# An antibody against mouse CD59B

The surface this antibody covers on mouse CD59B, a complement-regulating glycoprotein with a UPAR/Ly6 domain, consists of a short helix, the strands beside it and nearby loops. It mixes charged, polar and hydrophobic side chains. All structures and outcomes here are model predictions, so experiments might tell a different story.

Target sequence: LKCYNCLDPVSSCKINTTCSPNLDSCLYAVAGRQVYQQCWKLSDCNSNYIMSRLDVAGIQSKCCQWDLCNKNLDGLEEPNNAET

Starting antibody Fv: VH: QVQLQQSGPRLVRPSQTLSLTCAISGDSISNSFYKWSWIRQSPSRGLEWLGRTSYSSSWRNDYAVSVKSRITVNPDTSRNQFTLQLNSVTPEDTALYYCARRDIGDYDTETWYWGQGTLVTVSS VL: QSALTQPASVSGSPGQSITISCTGTSSDIGSYNSVSWYQQHPDKAPKVLLYDDSKRASGVSSRFSGSKSGNTASLTISGLQAEDQADYHCSSLLSSNTRVFGGGTKLTVL

Folding the sequences together gives this model.
């Protein structure tokens, strides 16, 4: 799995990395003006663990599980438009 | 090896400003993996987190509500240090003051590095 | 001002288990607040034992365990040893971007 790996890009994150085997997701998190993009464990993708690890509160975040999916908050969900 | 070296006065008069400095060696204060805090400890209040400064595209300061009207934490990248200023002190501000670094880059643990502590007495 | 309540002291004999509580309001300790625990020996800075409610920091013995239920977090020390005699603190990161601590608990090993 490859993720964007930036702890506060000036404009947009251009650095990526191959995650360690135990990190099965990519994180995108925002606290005010601070942006965090990195490899993450999906089982730890909840606000209390993210706030604790990043030592910050007031976050919005998403985790995703495909290569380079953590570009922004809006690009993390694949559409499922089947309404029946 | 990172070291946090504290300096500042040990006696401050009531109503004056308490100023402490934490000098950093071994790493840069502007490293986005680190957050920089002041924490104090007294017998009556225990540990008390006072405030934090951190760099992530810009500097951000966060302060405890109990001291927010009186506190300033200032990073100084040119000297690789950060300071505590606490205005209008009273004897209840007498405490052992620590500076501390929180590392946020280690996924598998919560890592803190502490300064040696400075006992500040507020007395006339 | 301490926002979290800990017992002032606890005691135990070597080999026993003890539990230290840390209680706050729903805004201090809830499902969105991560609790950490610290050990502090005399004249030393605190050392992290647990983070994220129950995860052990690097190098911390499995005798230390943590849990959180409702608005109370608990630190349990099993197989109590003489070197466990210290002060123990809990903390929580609030939604206000501030960190609050408990008043501390003095553990005596008899």

Numbering runs sequentially along each chain. Antibody residues are marked heavy or light, and all others belong to the target. Each trial mutates the template, the best design so far, and only an improvement replaces it.

## Heavy CDR3 and its neighbours

Problem 1. Heavy Lys35 hydrogen-bonds to the backbone of target Leu54 and Asp55. Heavy Tyr107 lies against Leu23, Trp40, Lys41 and Arg53 and bonds to Asp44, while heavy Asp108 grazes Asn22. What does heavy K35I/Y107E/D108Q do?

Solution. It is predicted to impair binding, and no reliable pose emerges. Losing the lysine's hydrogen bonds or the tyrosine's broad packing could be responsible, but the trial cannot separate the mutations.

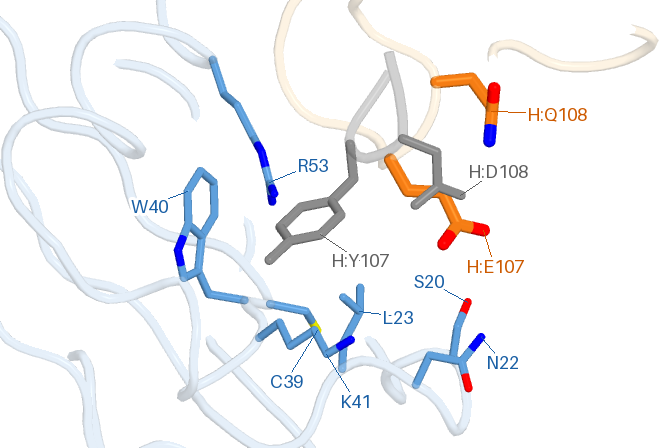
Heavy Y107E/D108Q near target Asn22, Leu23, Trp40, Lys41 and Arg53, with old side chains gray, new ones orange and target residues blue. Only one of the repeated predictions is pictured each time, with dashes for its possible hydrogen bonds; the text goes by what most predictions agree on, which may be fewer bonds.

Problem 2. Heavy Ile104 rests against target Leu54. How does heavy I104F fare?

Solution. This mutation is predicted to diminish binding. The antibody cannot be placed with confidence; perhaps the larger, rigid ring fits poorly with the surrounding residues as they stand.

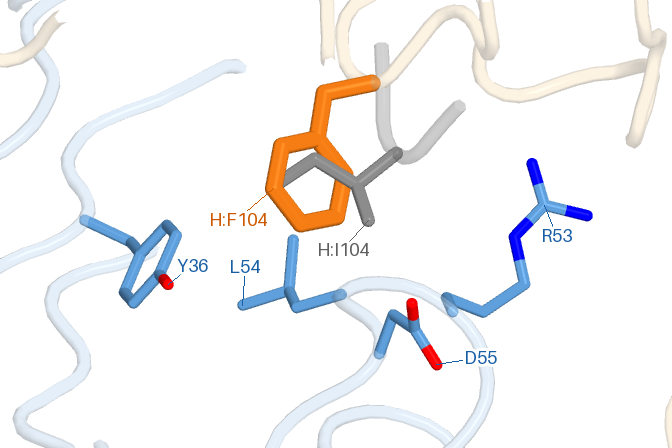
Heavy I104F beside target Tyr36, Arg53, Leu54 and Asp55.

Problem 3. Heavy Arg60 brushes target Ala31 and Gln34, heavy Ile104 meets Leu54, and heavy Trp112 has no lasting target contact. What follows from heavy R60S/I104Y/W112I?

Solution. The set is predicted to be damaging, and its pose is uncertain. The new ring may crowd the interface, or the tryptophan may have been supporting its own loop.

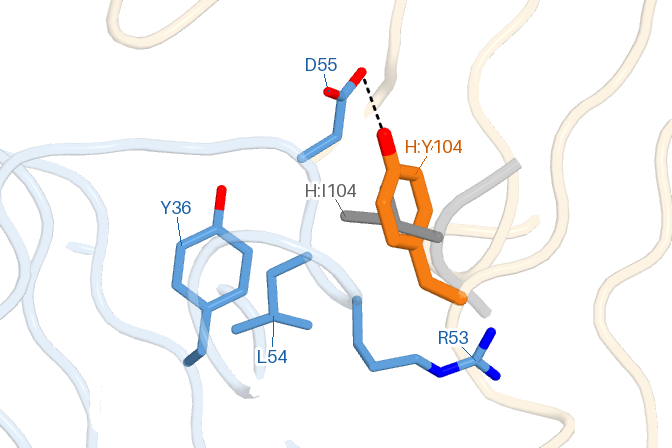
Heavy I104Y with target Tyr36, Arg53, Leu54 and Asp55.

## The CDR1 loops

Problem 4. Light Ser31 skims target Asn48, and light Ser34 hydrogen-bonds to Ser52. What is the effect of light S31L/S34H?

Solution. The pair is predicted to impair binding, though with some doubt. No dependable pose shows why, but either larger side chain might crowd the target helix.

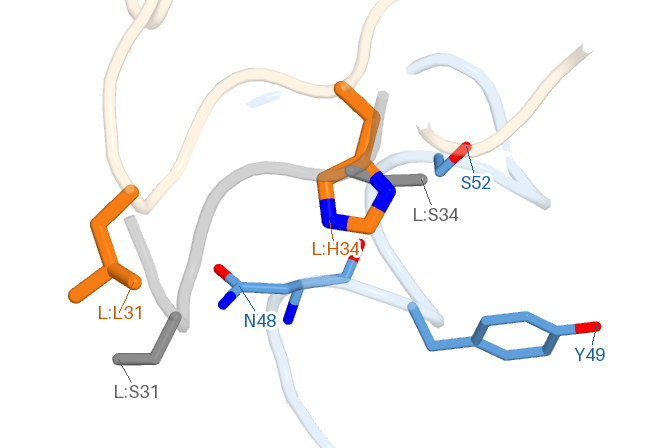
Light S31L/S34H near target Asn48, Tyr49 and Ser52.

Problem 5. Heavy Ser32 sits against target Leu7, in a loop. What happens with heavy S32K?

Solution. It is predicted to boost binding and joins the template. The lysine keeps the packing and adds a hydrogen bond to the Leu7 backbone. Its length probably lets it lie along the leucine while its amine reaches a carbonyl.

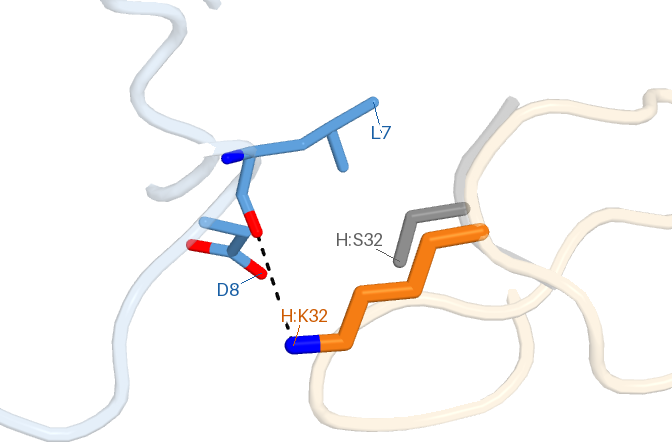
Heavy S32K beside target Leu7 and Asp8.

## Heavy CDR2 and CDR3

Problem 6. Heavy Gly105 makes no persistent contact with the target. What does heavy G105E bring?

Solution. The mutation is predicted to diminish binding. The glutamate bonds to target Asn5 and heavy Ile104 gains contacts with Tyr36 and Gln38, while heavy Arg102 stops packing against Asp55. These mixed changes do not explain the result.

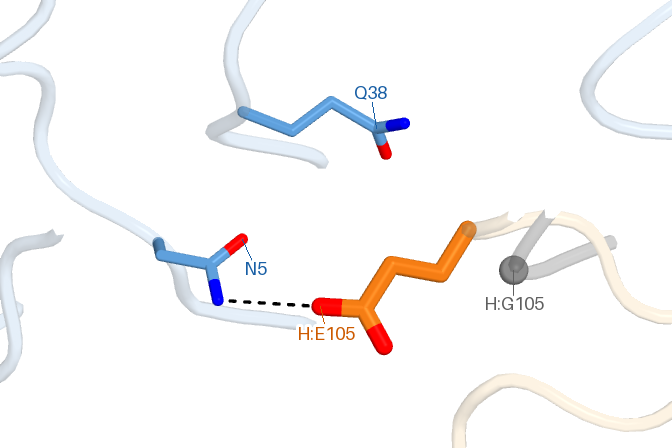
Heavy G105E with target Asn5 and Gln38.

Problem 7. Heavy Arg60 lies at the fringe of target Ala31 and Gln34. Heavy Arg102 bonds to the backbone of Ser52 and Arg53 and leans on Asp55. How does heavy R60S/R102K compare?

Solution. The pair is predicted to be tolerated, without gain, so the template stays. The lysine retains the Ser52 bond and Asp55 packing, and the serine grazes Gln34. Keeping a long cation at heavy 102 may suffice, with heavy 60 contributing little.

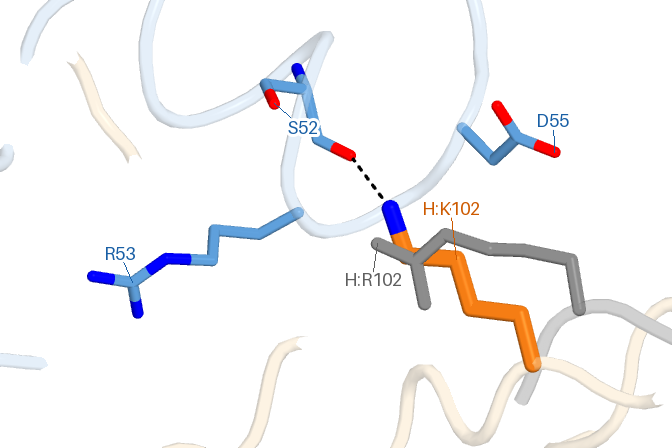
Heavy R102K near target Ser52, Arg53 and Asp55.

Problem 8. Heavy Ser56 bonds to target Asp8 and Gln34. Heavy Tyr107 nestles among Leu23, Trp40, Lys41 and Arg53 and bonds to Asp44, which also forms a salt bridge with light Lys55. What comes of heavy S56K/Y107D with light K55A?

Solution. Together they are predicted to be severely damaging, leaving no trustworthy pose. Plausibly, the loss of aromatic packing hurts, and Asp44 faces a like charge in place of its partners. Trial 1 also makes heavy 107 acidic, but neither trial isolates that change.

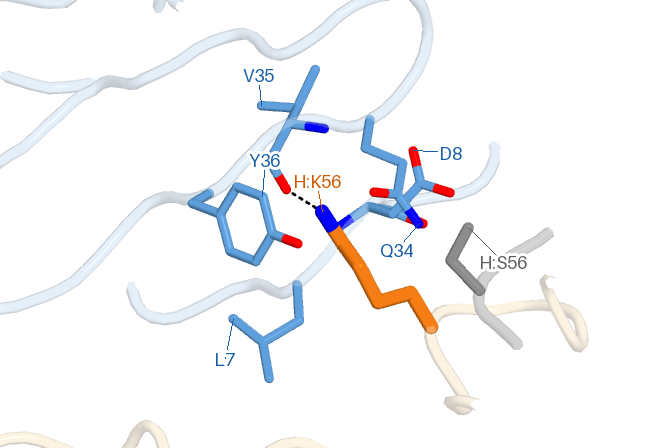
Heavy S56K beside target Leu7, Asp8, Gln34 and Tyr36.

## The light chain along the helix

Problem 9. In the template, light Ser34 bonds to the backbone of target Asn48 and touches Tyr49. What does light S34N change?

Solution. Predicted binding is about the same, and the serine stays. The asparagine keeps the backbone bond, adds one to the Asn48 side chain and packs against Asn48 and Ser52. Heavy-chain contacts lost at Leu7, Asp8 and Gln34 may offset this.

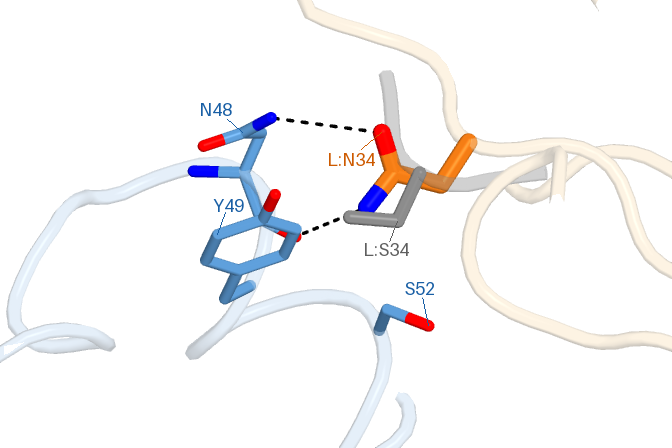
Light S34N with target Asn48, Tyr49 and Ser52.

Problem 10. Light Asn97, in CDR3, lies against target Val56 and Ala57 and bonds to the Ala57 backbone. How does light N97R fare?

Solution. It is predicted to impair binding. The arginine keeps the packing but bonds to the Asp55 backbone instead. The antibody shifts, and heavy Lys35 loses its bonds to Leu54 and Asp55, suggesting that the longer side chain disrupts an existing network.

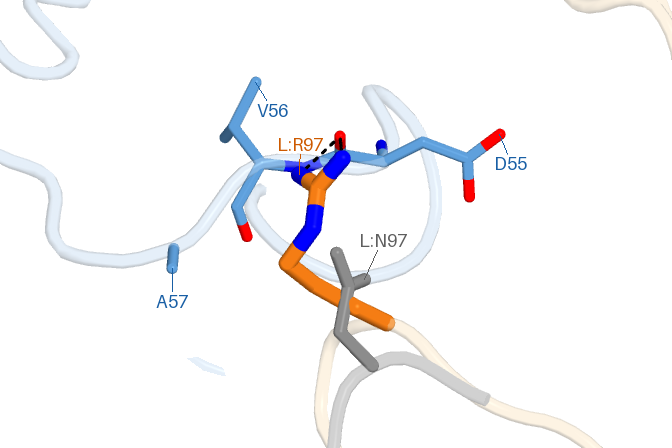
Light N97R near target Asp55, Val56 and Ala57, with the old antibody laid onto the new pose.

Problem 11. Light Tyr32 and light Asn33 make only glancing contact with target Asn48. What results from light Y32F/N33L?

Solution. The pair is predicted to be advantageous, and both mutations enter the template. The leucine packs against target Met51, while the phenylalanine has no steady contact. A hydrophobic match with methionine is a plausible reason, though either mutation could contribute.

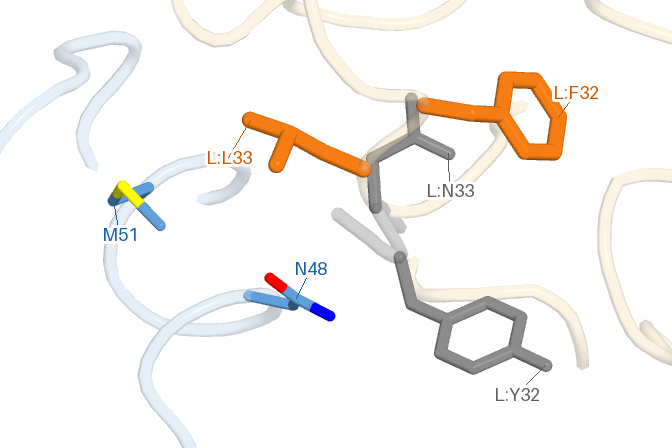
Light Y32F/N33L beside target Asn48 and Met51.

## From the Leu7 loop across to the helix

Problem 12. Heavy Lys32 now bonds to the backbone of target Leu7 and Asp8 and lies along Leu7. What does heavy K32S do here?

Solution. Restoring serine is predicted to diminish binding. It still touches Leu7 but makes neither backbone bond, supporting the idea that the lysine's reach matters.

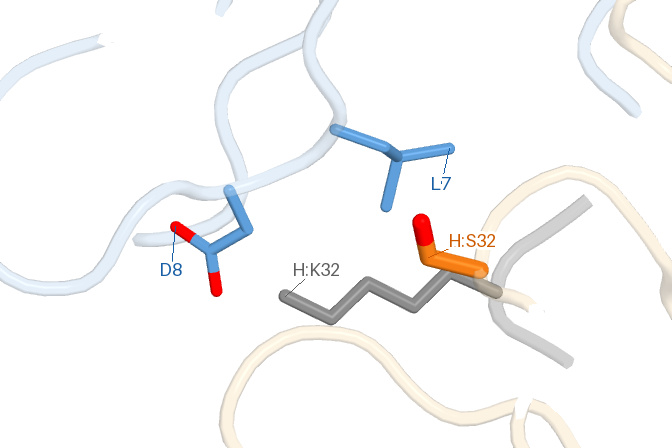
Heavy K32S with target Leu7 and Asp8.

Problem 13. Heavy Lys35, in CDR1, bonds to the backbone of target Leu54 and Asp55 and presses on Asp55. What about heavy K35R?

Solution. The swap is predicted to be tolerated but is not adopted. Arginine keeps the Leu54 bond and Asp55 packing and trades the Asp55 bond for one to Tyr36. With charge conserved, this looks like an even exchange.

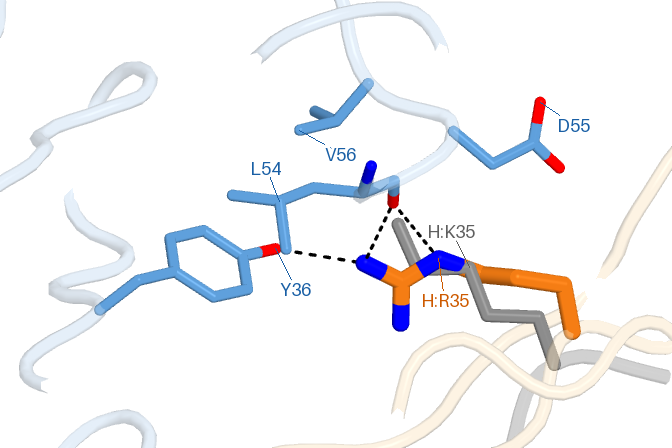
Heavy K35R near target Tyr36, Leu54, Asp55 and Val56.

Problem 14. Heavy Lys32 holds the target backbone at Leu7 and Asp8, heavy Lys35 holds it at Leu54 and Asp55, and heavy Ile104 touches Tyr36 and Leu54. How does heavy K32S/K35R/I104F compare?

Solution. It is predicted to impair binding greatly, and the pose is unresolved. K32S and I104F are each unfavorable alone, so their costs may accumulate here.

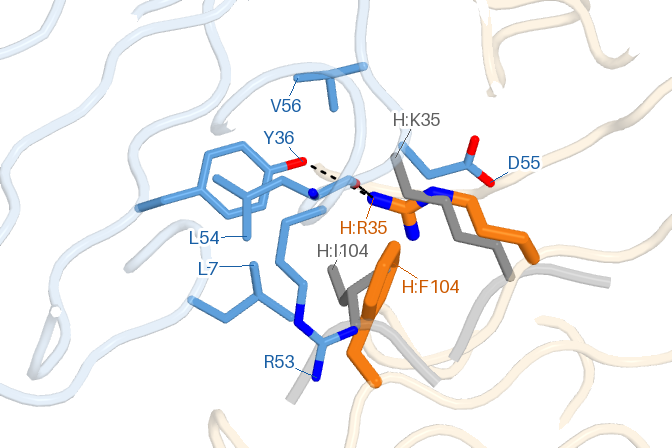
Heavy K35R/I104F among target Leu7, Tyr36, Leu54 and Asp55.

Problem 15. Light Ser34 currently touches target Tyr49 and bonds to Ser52. What follows from light S34T?

Solution. Binding is predicted to be essentially unchanged, and the template stands. Threonine bonds to Ser52 and packs against Asn48, Tyr49 and Ser52, while light Asp52 loses its Tyr49 packing. Small polar residues seem interchangeable here.

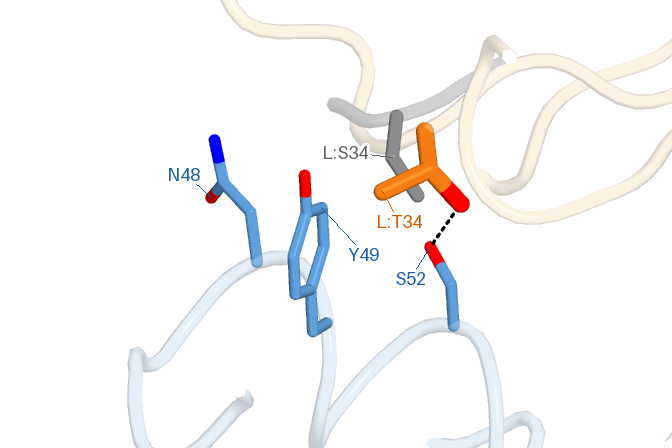
Light S34T beside target Asn48, Tyr49 and Ser52.

Problem 16. Heavy Lys35 bonds to the backbone of target Leu54 and Asp55, heavy Ile104 touches Tyr36 and Leu54, and heavy Gly105 has no stable contact. How does heavy K35R/I104F/G105E compare?

Solution. The combination is predicted to improve binding and becomes the template. Arginine keeps the backbone bonds and adds one to Tyr36, phenylalanine spans Leu7, Tyr36 and Leu54, and glutamate finds no steady target partner. None of these mutations helps alone in earlier templates, so they may cooperate, perhaps by settling the loop where the ring can fit.

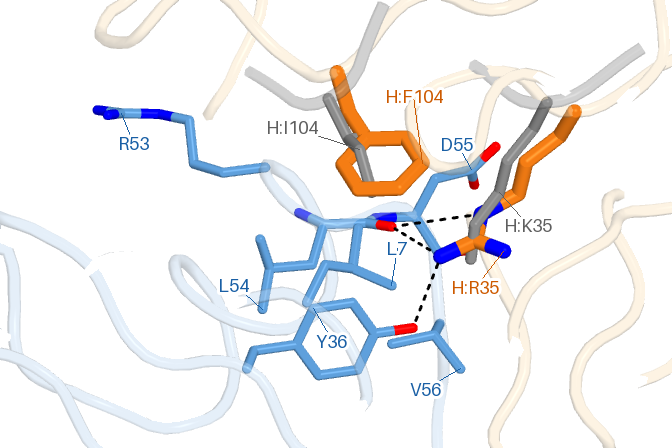
Heavy K35R/I104F among target Leu7, Tyr36, Leu54 and Asp55.

Problem 17. Light Leu33 no longer packs against target Met51 and only skims Asn48. What is the effect of light L33A?

Solution. It is predicted to be damaging, so the leucine stays. Alanine packs against Asn48, but amid other rearrangements heavy Lys32 loses its Leu7 bond, heavy Phe33 its Leu7 packing and heavy Arg35 its Asp55 bond. The local contacts do not explain the outcome; the leucine may help position the antibody indirectly.

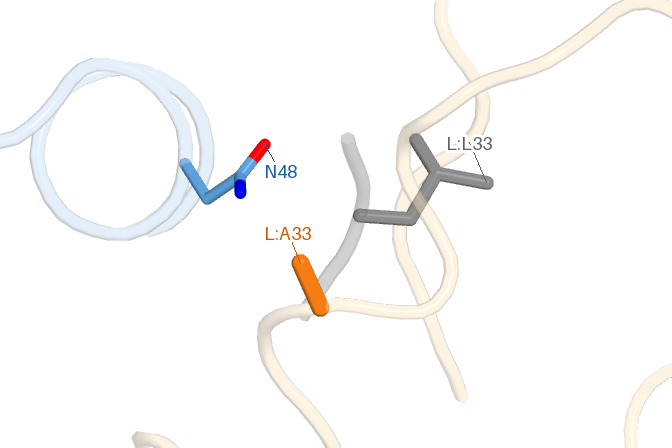
Light L33A next to target Asn48.

## The whole interface

The best design comes from trial 16 and carries heavy S32K/K35R/I104F/G105E and light Y32F/N33L. Together these are predicted to improve binding greatly over the start, with moderate confidence in the modelled interface.

Final antibody Fv: VH: QVQLQQSGPRLVRPSQTLSLTCAISGDSISNKFYRWSWIRQSPSRGLEWLGRTSYSSSWRNDYAVSVKSRITVNPDTSRNQFTLQLNSVTPEDTALYYCARRDFEDYDTETWYWGQGTLVTVSS VL: QSALTQPASVSGSPGQSITISCTGTSSDIGSFLSVSWYQQHPDKAPKVLLYDDSKRASGVSSRFSGSKSGNTASLTISGLQAEDQADYHCSSLLSSNTRVFGGGTKLTVL

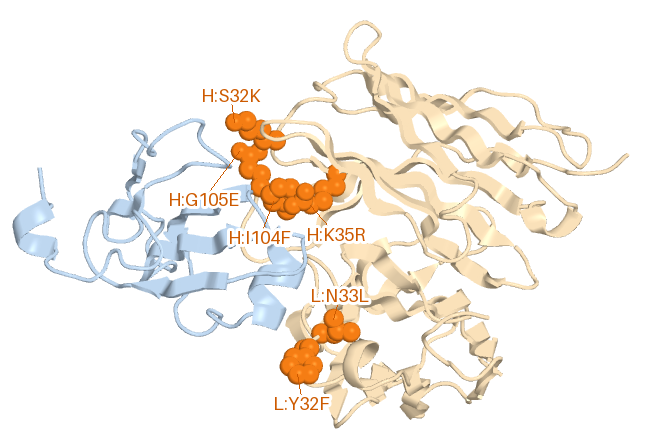
The final complex, with the target pale blue, the antibody pale orange and side chains that differ from the start as orange spheres.

The predictions favor positive side chains around target Asp55 and the nearby backbone, supplied by arginines at heavy 35, 52 and 102 and light 99. Lysine serves comparably at heavy 35 and 102 in earlier templates. Heavy Tyr107 covers the patch around Trp40 and bonds to Asp44, light Lys55 also pairs with Asp44, and light Asp52 and heavy Asp108 complement Arg53.

At the Leu7 and Asp8 loop, the favored design has a long hydrogen-bond donor at heavy 32, alongside serines at heavy 56 and 57. Heavy 104 suits a hydrophobic side chain, with phenylalanine favored only in the company of heavy Arg35 and heavy Glu105. Along the helix and the loop beyond it, the predictions prefer leucine to alanine at light 33, accept small polar residues at light 34, and retain light Leu93 and light Asn97.

They argue against arginine at light 97, against introducing heavy I104F or heavy G105E alone, and against combinations that replace heavy Tyr107 with an acidic residue.